Antibody mutations against a Rhizobium thioesterase

The target is a thioesterase from unclassified Rhizobium; the sequence shown may be one domain of it.

Target sequence: MGHMNVQYYVAAFDQAMWHLVHALGYRTEWQKERGEGWADVQHNVSFSKELAVGSLFYVESAVSNIGGKSLTSFHRLYNINGELSASNEIKSVYFDLVERKGLVLPDEIRLNAEKHLEHKKLPGN

Starting antibody Fv, heavy chain (HC) and light chain (LC): VH: EVQLQQSGPELEKPGASVKISCKASGYTSDLEFFNWVKQSNGKSLEWIGNIFEDDDFDSYNQKFKGRATLTVDKSSSTAYMQLKSLTSEDSAVYYCARDYEGSPDLAYWGQGTTLTVSS VL: DIQMTQSPASLSASVGETVTITCRASKNILGFLAWYQQKQGKSPQLLVYNANSLAEGVPSRFSGSGSGTQFSLKINSLQPEDFGSYYCQHLVQPPYTFGGGTKLEIK

Computed backbone of the complex, before any changes:
Amino acid sequence: MGHMNVQYYVAAFDQAMWHLVHALGYRTEWQKERGEGWADVQHNVSFSKELAVGSLFYVESAVSNIGGKSLTSFHRLYNINGELSASNEIKSVYFDLVERKGLVLPDEIRLNAEKHLEHKKLPGN
Amino acid sequence: EVQLQQSGPELEKPGASVKISCKASGYTSDLEFFNWVKQSNGKSLEWIGNIFEDDDFDSYNQKFKGRATLTVDKSSSTAYMQLKSLTSEDSAVYYCARDYEGSPDLAYWGQGTTLTVSS
Amino acid sequence: DIQMTQSPASLSASVGETVTITCRASKNILGFLAWYQQKQGKSPQLLVYNANSLAEGVPSRFSGSGSGTQFSLKINSLQPEDFGSYYCQHLVQPPYTFGGGTKLEIK
């Protein structure tokens, strides 16, 4: 019974990442049509408050860094009361699914990622 | 299939520095980190850190931060670990390892490099 | 840092027996756990990833289980080639710490 919480977190962050890349202009059809996809190469997960099985939640996602072939994104999962349950910093690479090589981000995706970066206010360094 | 070839054994004195290399060949992907792992007394494994070949992603175990420096020569697919201010506690076998496509699991391991630090 | 507590530190078993090795995490790591086998004088080799998925070429007599903070590696019908050392490692966030290891000796 308690093990369902783990499944919720994994599924939620995975789905959030797909929503983010689609918001940036990626389309699932590109997997078959272009052989292009995404690989999450690193996760940094922190847990704050446990979710019960069947709990409602939402995820806020933002781009925190843009590389030549890569994105760093930050995802916060909240319960319906607005309490932070977990966060995940994900490093992802755009890549050729056939050759299994990193690819430079398409121009549309890079431009849209910059807009998502603009909506996330970063602390002054 | 990835092959990781490490540099040979090192013998050093306390206070010195050492640089160990790890050359990757035969890989089918460039989506993996180079990881470094220390094995003490043939038993204890400690993760030292990792570094990504194409973009400047790196992470260090705090225990080794400031003493270990990880670098990559992208043109030769060779990772390096430099360890400075050596003590006898640094005597160990050092492994490089690469993860598996989008998973941080250490799927491929080098043969190990033995470092001996003695007076 | 997340601490990984592995037990037992050593065990002896006969060929054909079933053994179980456990690993506990000091914090919730979901299913981000790997198991490695290291035979004497060789590099570690990945056995299990994501807590319960067998790596390529690993015999089905190996199985991993668990989630959250409690994990197990089970070896059914122990074979002579299975003796050596076994390590767990969490992979939820850096630093990716290892358990202390379990030395499996064949009687």

All structures and changes in binding described here are computed, not measured: they reflect how a structure prediction model rates each variant's interface. Residues are numbered sequentially along each chain. Each round mutates the template, meaning the best design so far.

1. HC F57 lies in CDR-H2, against target V41, S70 and K91. What happens with F57L? Predicted binding is reduced, and the template keeps F57. In the model, L57 still packs on S70 and K91 but loses V41. Two neighboring contacts also go: D30's hydrogen bond to the backbone of target G102 and D54's salt bridge with target K69. LC P94 gains packing on target N44. A likely reason is that leucine, smaller and not aromatic, covers less of this surface.

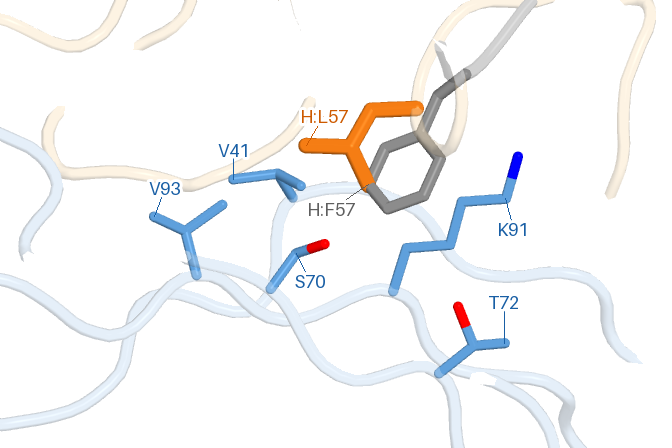
HC F57L, with the old side chain in gray, the new one in orange and target residues V41, S70, T72, K91 and V93 in blue. Here and below, any dashes link polar atoms that lie close in one sampled model; a bond that most other predictions lack is treated as absent in the text.

2. Suppose four mutations arrive together: HC D55Q/F57W/D99Q and LC V92E. How does the set compare with the template? It is computed to be unfavorable, and none of it is carried forward. Before the change, D55 hydrogen-bonds to target S70, F57 packs on V41, S70 and K91, and LC V92 in CDR-L3 pairs backbone to backbone with target V45 while packing on it. D99, in CDR-H3, has no steady contact. The model places none of the four new side chains with confidence, so the contacts cannot show which one does the harm.

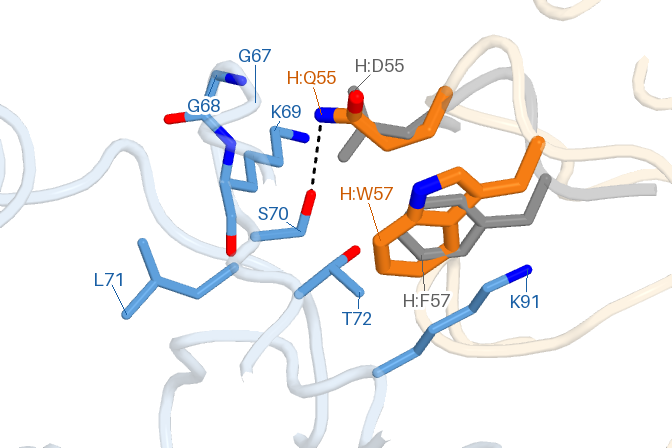
HC F57W and D55Q, shown with target residues G67, G68, K69, S70, L71, T72 and K91.

3. HC T28E in CDR-H1 is combined with LC L30Q in CDR-L1, which swaps a greasy side chain for a polar one. Where does predicted binding go? It is essentially unchanged, so the template stays as it was. T28 only grazes target R100, and E28 does little more, brushing E99 as well. L30 packs on target V6 and F47; Q30 keeps F47 and trades V6 for Y9. Nearby, LC F32 now packs on V6 and F47, which may make up for the lost leucine.

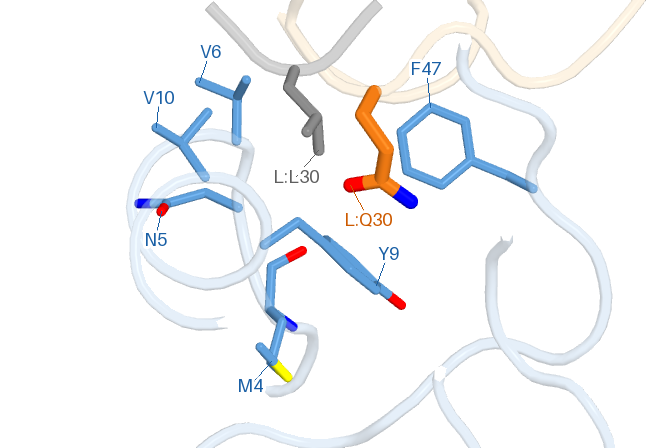
LC L30Q, shown with target residues M4, N5, V6, Y9, V10 and F47.

4. LC P94, in CDR-L3, sits loosely beside target Q42 and N44. What does P94L do? Predicted binding is improved, and L94 joins the template. The new residue packs on N44 and also forms a hydrogen bond to it through its own backbone. Elsewhere, HC N50 gains a hydrogen bond to target Q42, while HC F57 gives up its packing on S70. Proline's ring restricts its backbone, so leucine may simply be freer to settle against N44.

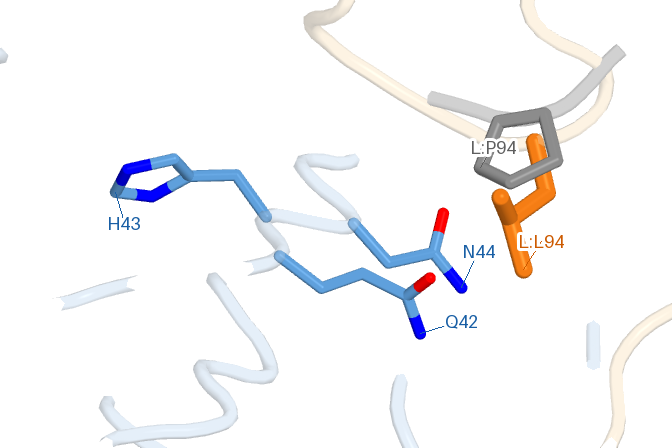
LC P94L, shown with target residues Q42, H43 and N44.

5. In the template, HC D30 forms a salt bridge with target K69, and LC V92 still pairs with V45. What if they become HC D30Y and LC V92K? Predicted binding is sharply reduced, and both mutations are dropped. Y30 packs on target R100 instead of pairing with K69. K92 packs on V45 and F47, and its side chain hydrogen-bonds to V45's backbone, but the backbone-to-backbone pairing is gone. HC F33 also loses Q42, and LC Q93 loses its hydrogen bond to V45's backbone. Tyrosine lacks the negative charge that suits K69, which may contribute, though the pair cannot be separated.

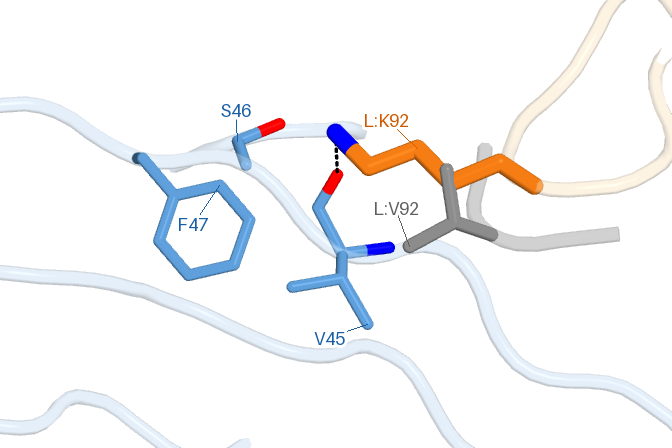
LC V92K, shown with target residues V45, S46 and F47.

6. Now HC Y27I/L31M is joined by LC Q93F/Y96H. Is this set favorable? It is computed to be strongly unfavorable, and the template is kept. L31 had packed on target V41, V93 and F95. Q93 had packed on N44 and hydrogen-bonded to V45's backbone, Y96 had hydrogen-bonded to H43's backbone, and Y27 had merely grazed R100. None of the replacements is placed confidently. Phenylalanine's side chain cannot hydrogen-bond as Q93's does, which may be part of the loss, but the round does not isolate it.

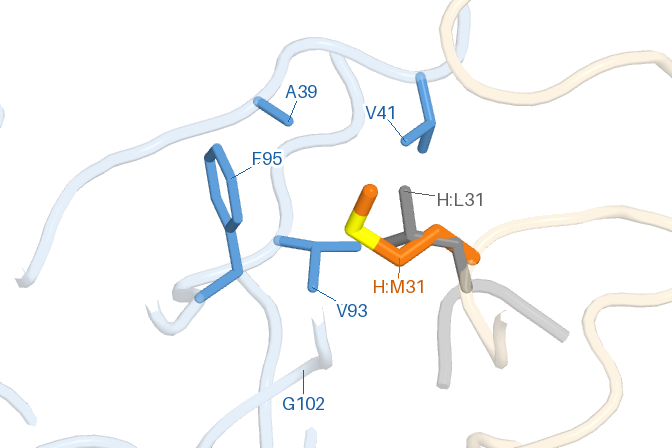
HC L31M, shown with target residues A39, V41, V93, F95 and G102.

7. What comes of HC L31V/F57E, which trims one hydrophobic residue and turns an aromatic one into an acid? Predicted binding is improved, and both mutations are carried forward. F57 had been packing on target K91; E57 forms a salt bridge with it, despite lying near the like-charged E89. V31 keeps V93, gives up V41 and F95, and picks up K69 and G102. HC F52 now packs on V41, while N50 loses its hydrogen bond to Q42. The opposite charges of E57 and K91 offer a plausible reason, although the gain belongs to the pair.

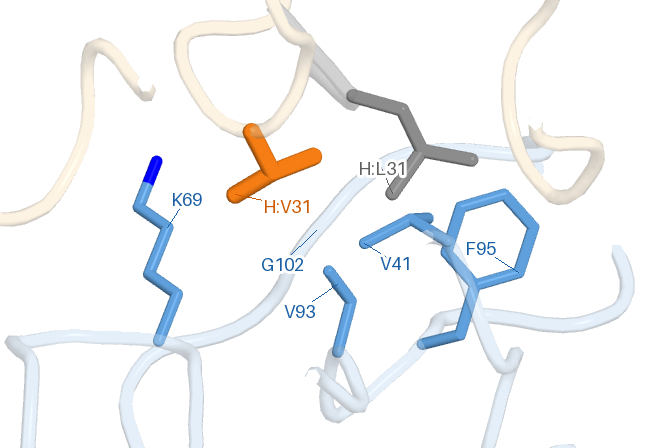
HC L31V, shown with target residues V41, K69, V93, F95 and G102.

8. Four mutations come next: HC F33L/F34Y/S103E and LC G31Y. Do they help the template or hurt it? Predicted binding is improved again, and all four are kept. L33 holds on to target V41 and Q42 but releases K91. Y34, like F34, has no steady contact, and E103 only skims D40. LC Y31 packs on target V10, where G31 touched nothing. N50 regains its hydrogen bond to Q42, and E57 adds one to N65. Tyrosine brings a side chain where glycine has none, a possible source of the gain, but no single mutation can be credited.

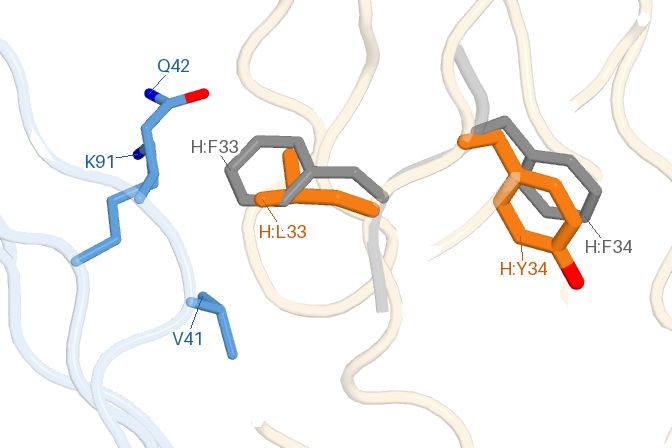
HC F33L and F34Y, shown with target residues V41, Q42 and K91.

9. LC F32, in CDR-L1, packs on target H43. How much does F32L matter? Hardly at all: predicted binding is unchanged, and F32 stays. L32 packs on H43 too, though HC L33 loses its contact with Q42. Both side chains are hydrophobic, which probably explains why the exchange is tolerated.

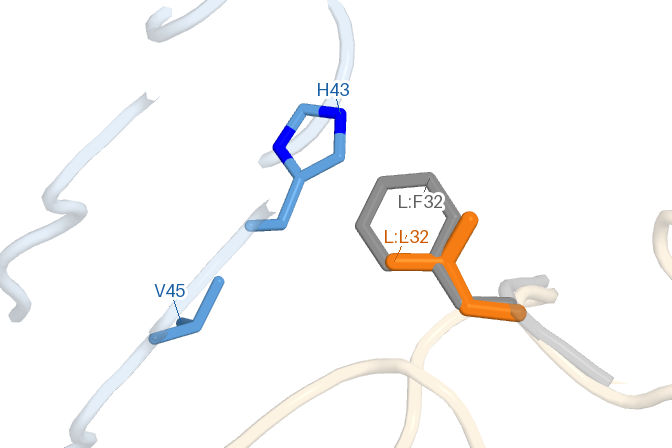
LC F32L, shown with target residues H43 and V45.

10. Does the answer differ when LC F32L is accompanied by HC D58T, in CDR-H2? No, predicted binding stays about level, and neither mutation is adopted. HC residue 58 has no steady target contact as aspartate or as threonine. L32 again packs on H43 and L33 again loses Q42, while LC Q93 gains a hydrogen bond to target S46. These small exchanges seem to balance.

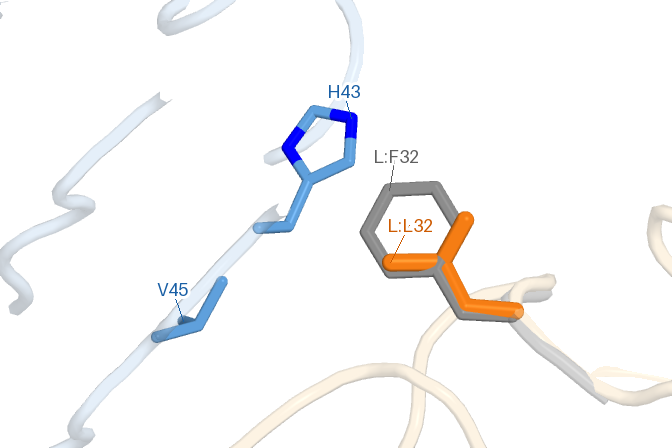
LC F32L in the variant that also carries HC D58T, shown with target residues H43 and V45.

11. HC D54, in CDR-H2, now packs on target G67, G68 and K69, and hydrogen-bonds to S70 and to the backbones of G68, K69 and S70. What follows from HC D54Y/G102S/P104L with LC L94V? Predicted binding drops steeply, and the template is untouched. Y54 merely grazes K69, and the hydrogen bonds are gone. S102 gains one to the backbone of target D40, L104 moves its packing from V41 to Q42 and H43, and V94 keeps L94's contacts with N44. D30 exchanges its salt bridge with K69 for a hydrogen bond to G102's backbone, and V31 shifts from K69 and G102 to V41 and F95. The plainest loss is at D54, whose small, charged side chain tyrosine does not mimic, yet the other mutations may share the blame.

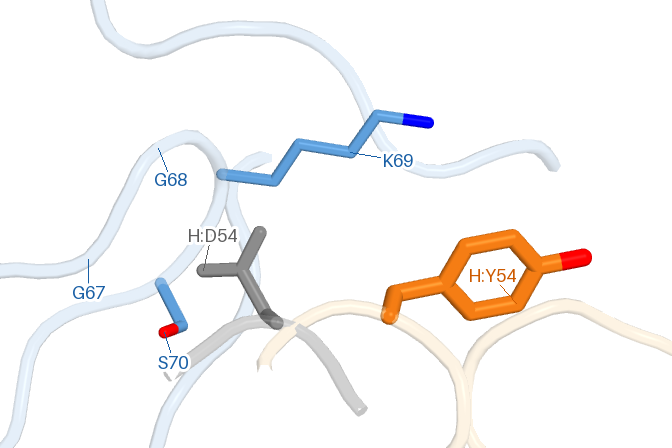
HC D54Y, shown with target residues G67, G68, K69 and S70.

12. HC P104, in CDR-H3, packs on target V41. What if P104A is paired with LC F32L? Predicted binding is unchanged, and the template stands. A104 still packs on V41 and L32 still packs on H43. Y27 gains a hydrogen bond to R100's backbone, and LC Y31 adds packing on V6. Alanine is small and nonpolar, which seems to be enough against V41 here.

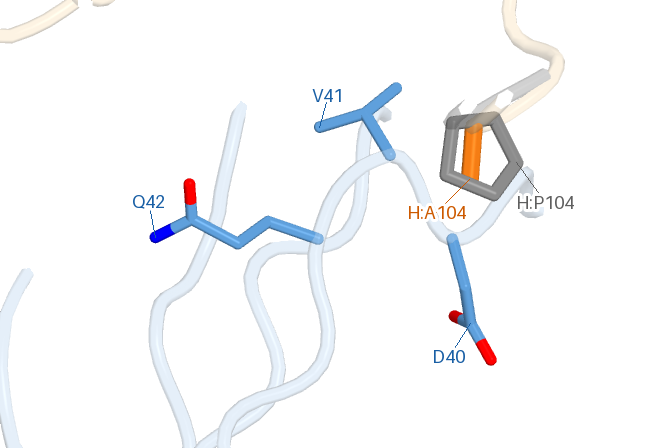
HC P104A, shown with target residues D40, V41 and Q42.

13. Taken alone, what does HC D58T do? Predicted binding again shows no real change, and D58 remains. Neither side chain has a steady contact with the target, which fits the flat result. The one gain, a hydrogen bond from Y27 to R100's backbone, brings no clear benefit.

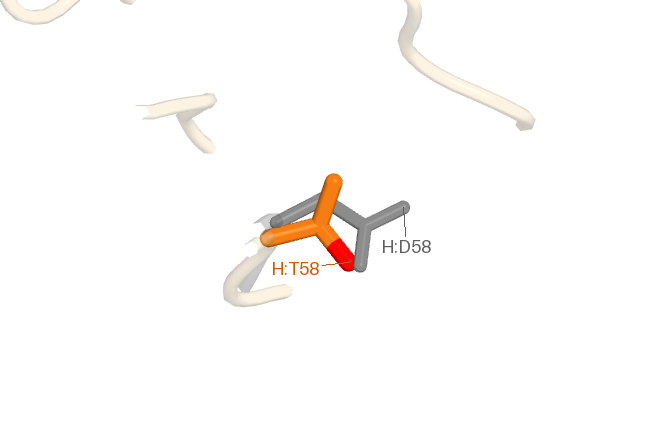
HC D58T, with no target residue close enough to be drawn.

14. HC D30 packs on target K69 and forms a salt bridge with it. Is the charge essential, or will D30Q do? Predicted binding is about the same, and the template keeps D30. Q30 replaces the salt bridge with a hydrogen bond to K69, while V31 loses its packing on G102. Glutamine is uncharged but polar, so it can still engage the lysine, which may be why little changes.

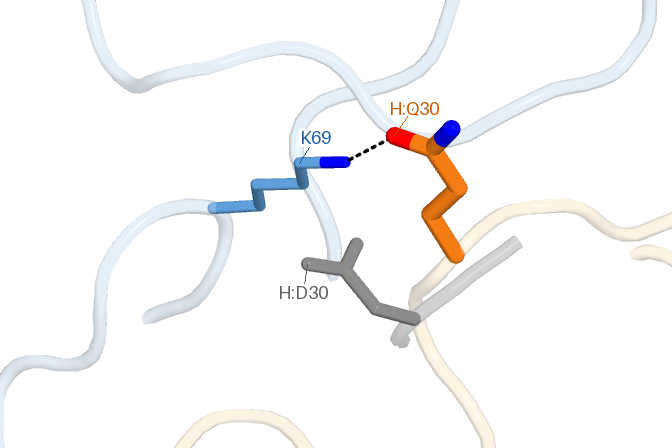
HC D30Q, shown with target residue K69.

15. Finally, HC L33F/L106M restores the original phenylalanine at 33 and alters a CDR-H3 residue with no steady contact. Which way does binding move? Neither: it is predicted to be unchanged, and the mutations are not kept. F33 packs on V41 and Q42 and regains K91, but N50 loses its hydrogen bond to Q42 and E57 loses its bond to N65. M106, like L106, touches nothing steadily. The gains and losses appear to offset one another.

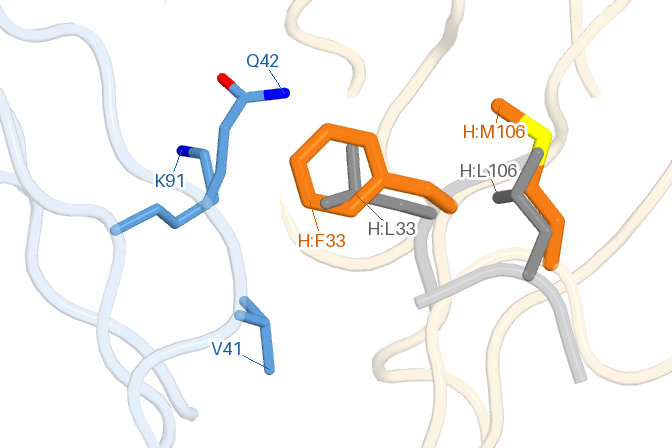
HC L33F and L106M, shown with target residues V41, Q42 and K91.

The best design is therefore the template from round 8, carrying HC L31V/F33L/F34Y/F57E/S103E and LC G31Y/P94L. Its predicted binding is far better than the starting antibody's.

Final antibody Fv, HC and LC: VH: EVQLQQSGPELEKPGASVKISCKASGYTSDVELYNWVKQSNGKSLEWIGNIFEDDDEDSYNQKFKGRATLTVDKSSSTAYMQLKSLTSEDSAVYYCARDYEGEPDLAYWGQGTTLTVSS VL: DIQMTQSPASLSASVGETVTITCRASKNILYFLAWYQQKQGKSPQLLVYNANSLAEGVPSRFSGSGSGTQFSLKINSLQPEDFGSYYCQHLVQLPYTFGGGTKLEIK

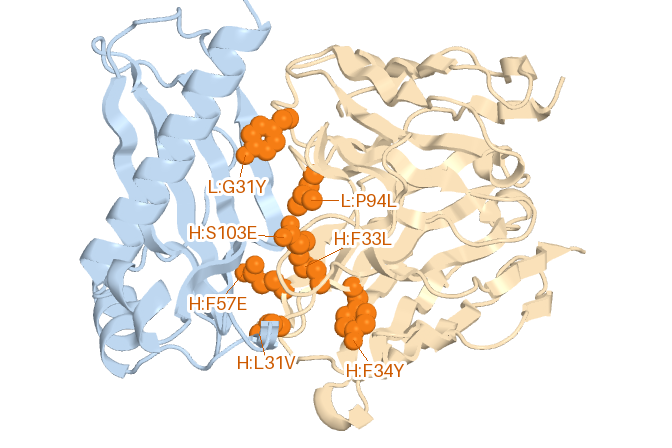
The whole final complex, with the target in pale blue, the binder in pale orange and the side chains that differ from the start as orange spheres.

What does this target want from a binder? The predictions favor acids in CDR-H2 facing its lysines. At HC 57, glutamate pairs with K91 and belongs to an improved pair, whereas leucine alone weakens binding and tryptophan appears in a weakened set. Aspartate at HC 54 suits the G67 to S70 stretch; tyrosine there coincides with a steep drop, though in company. HC 30 needs a polar partner for K69, and glutamine serves about as well as aspartate.

Around V41 and V93, modest hydrophobic residues are favored: valine at HC 31, leucine or phenylalanine at HC 33, and proline or alanine at HC 104. In the light chain, leucine at 94 is the clearest single gain, and phenylalanine and leucine are interchangeable at 32. Tyrosine at 31 reaches V10 as part of an improved set. Valine at 92 is best left alone beside V45, since both charged replacements occur in weakened variants. Q93 and Y96, which hydrogen-bond to the target's backbone, also look worth keeping, though they were changed only together with other residues.

The predictions advise against giving up D54's hydrogen bonds or putting charge at LC 92. They also suggest expecting little from HC 58, which has no steady contact with the target.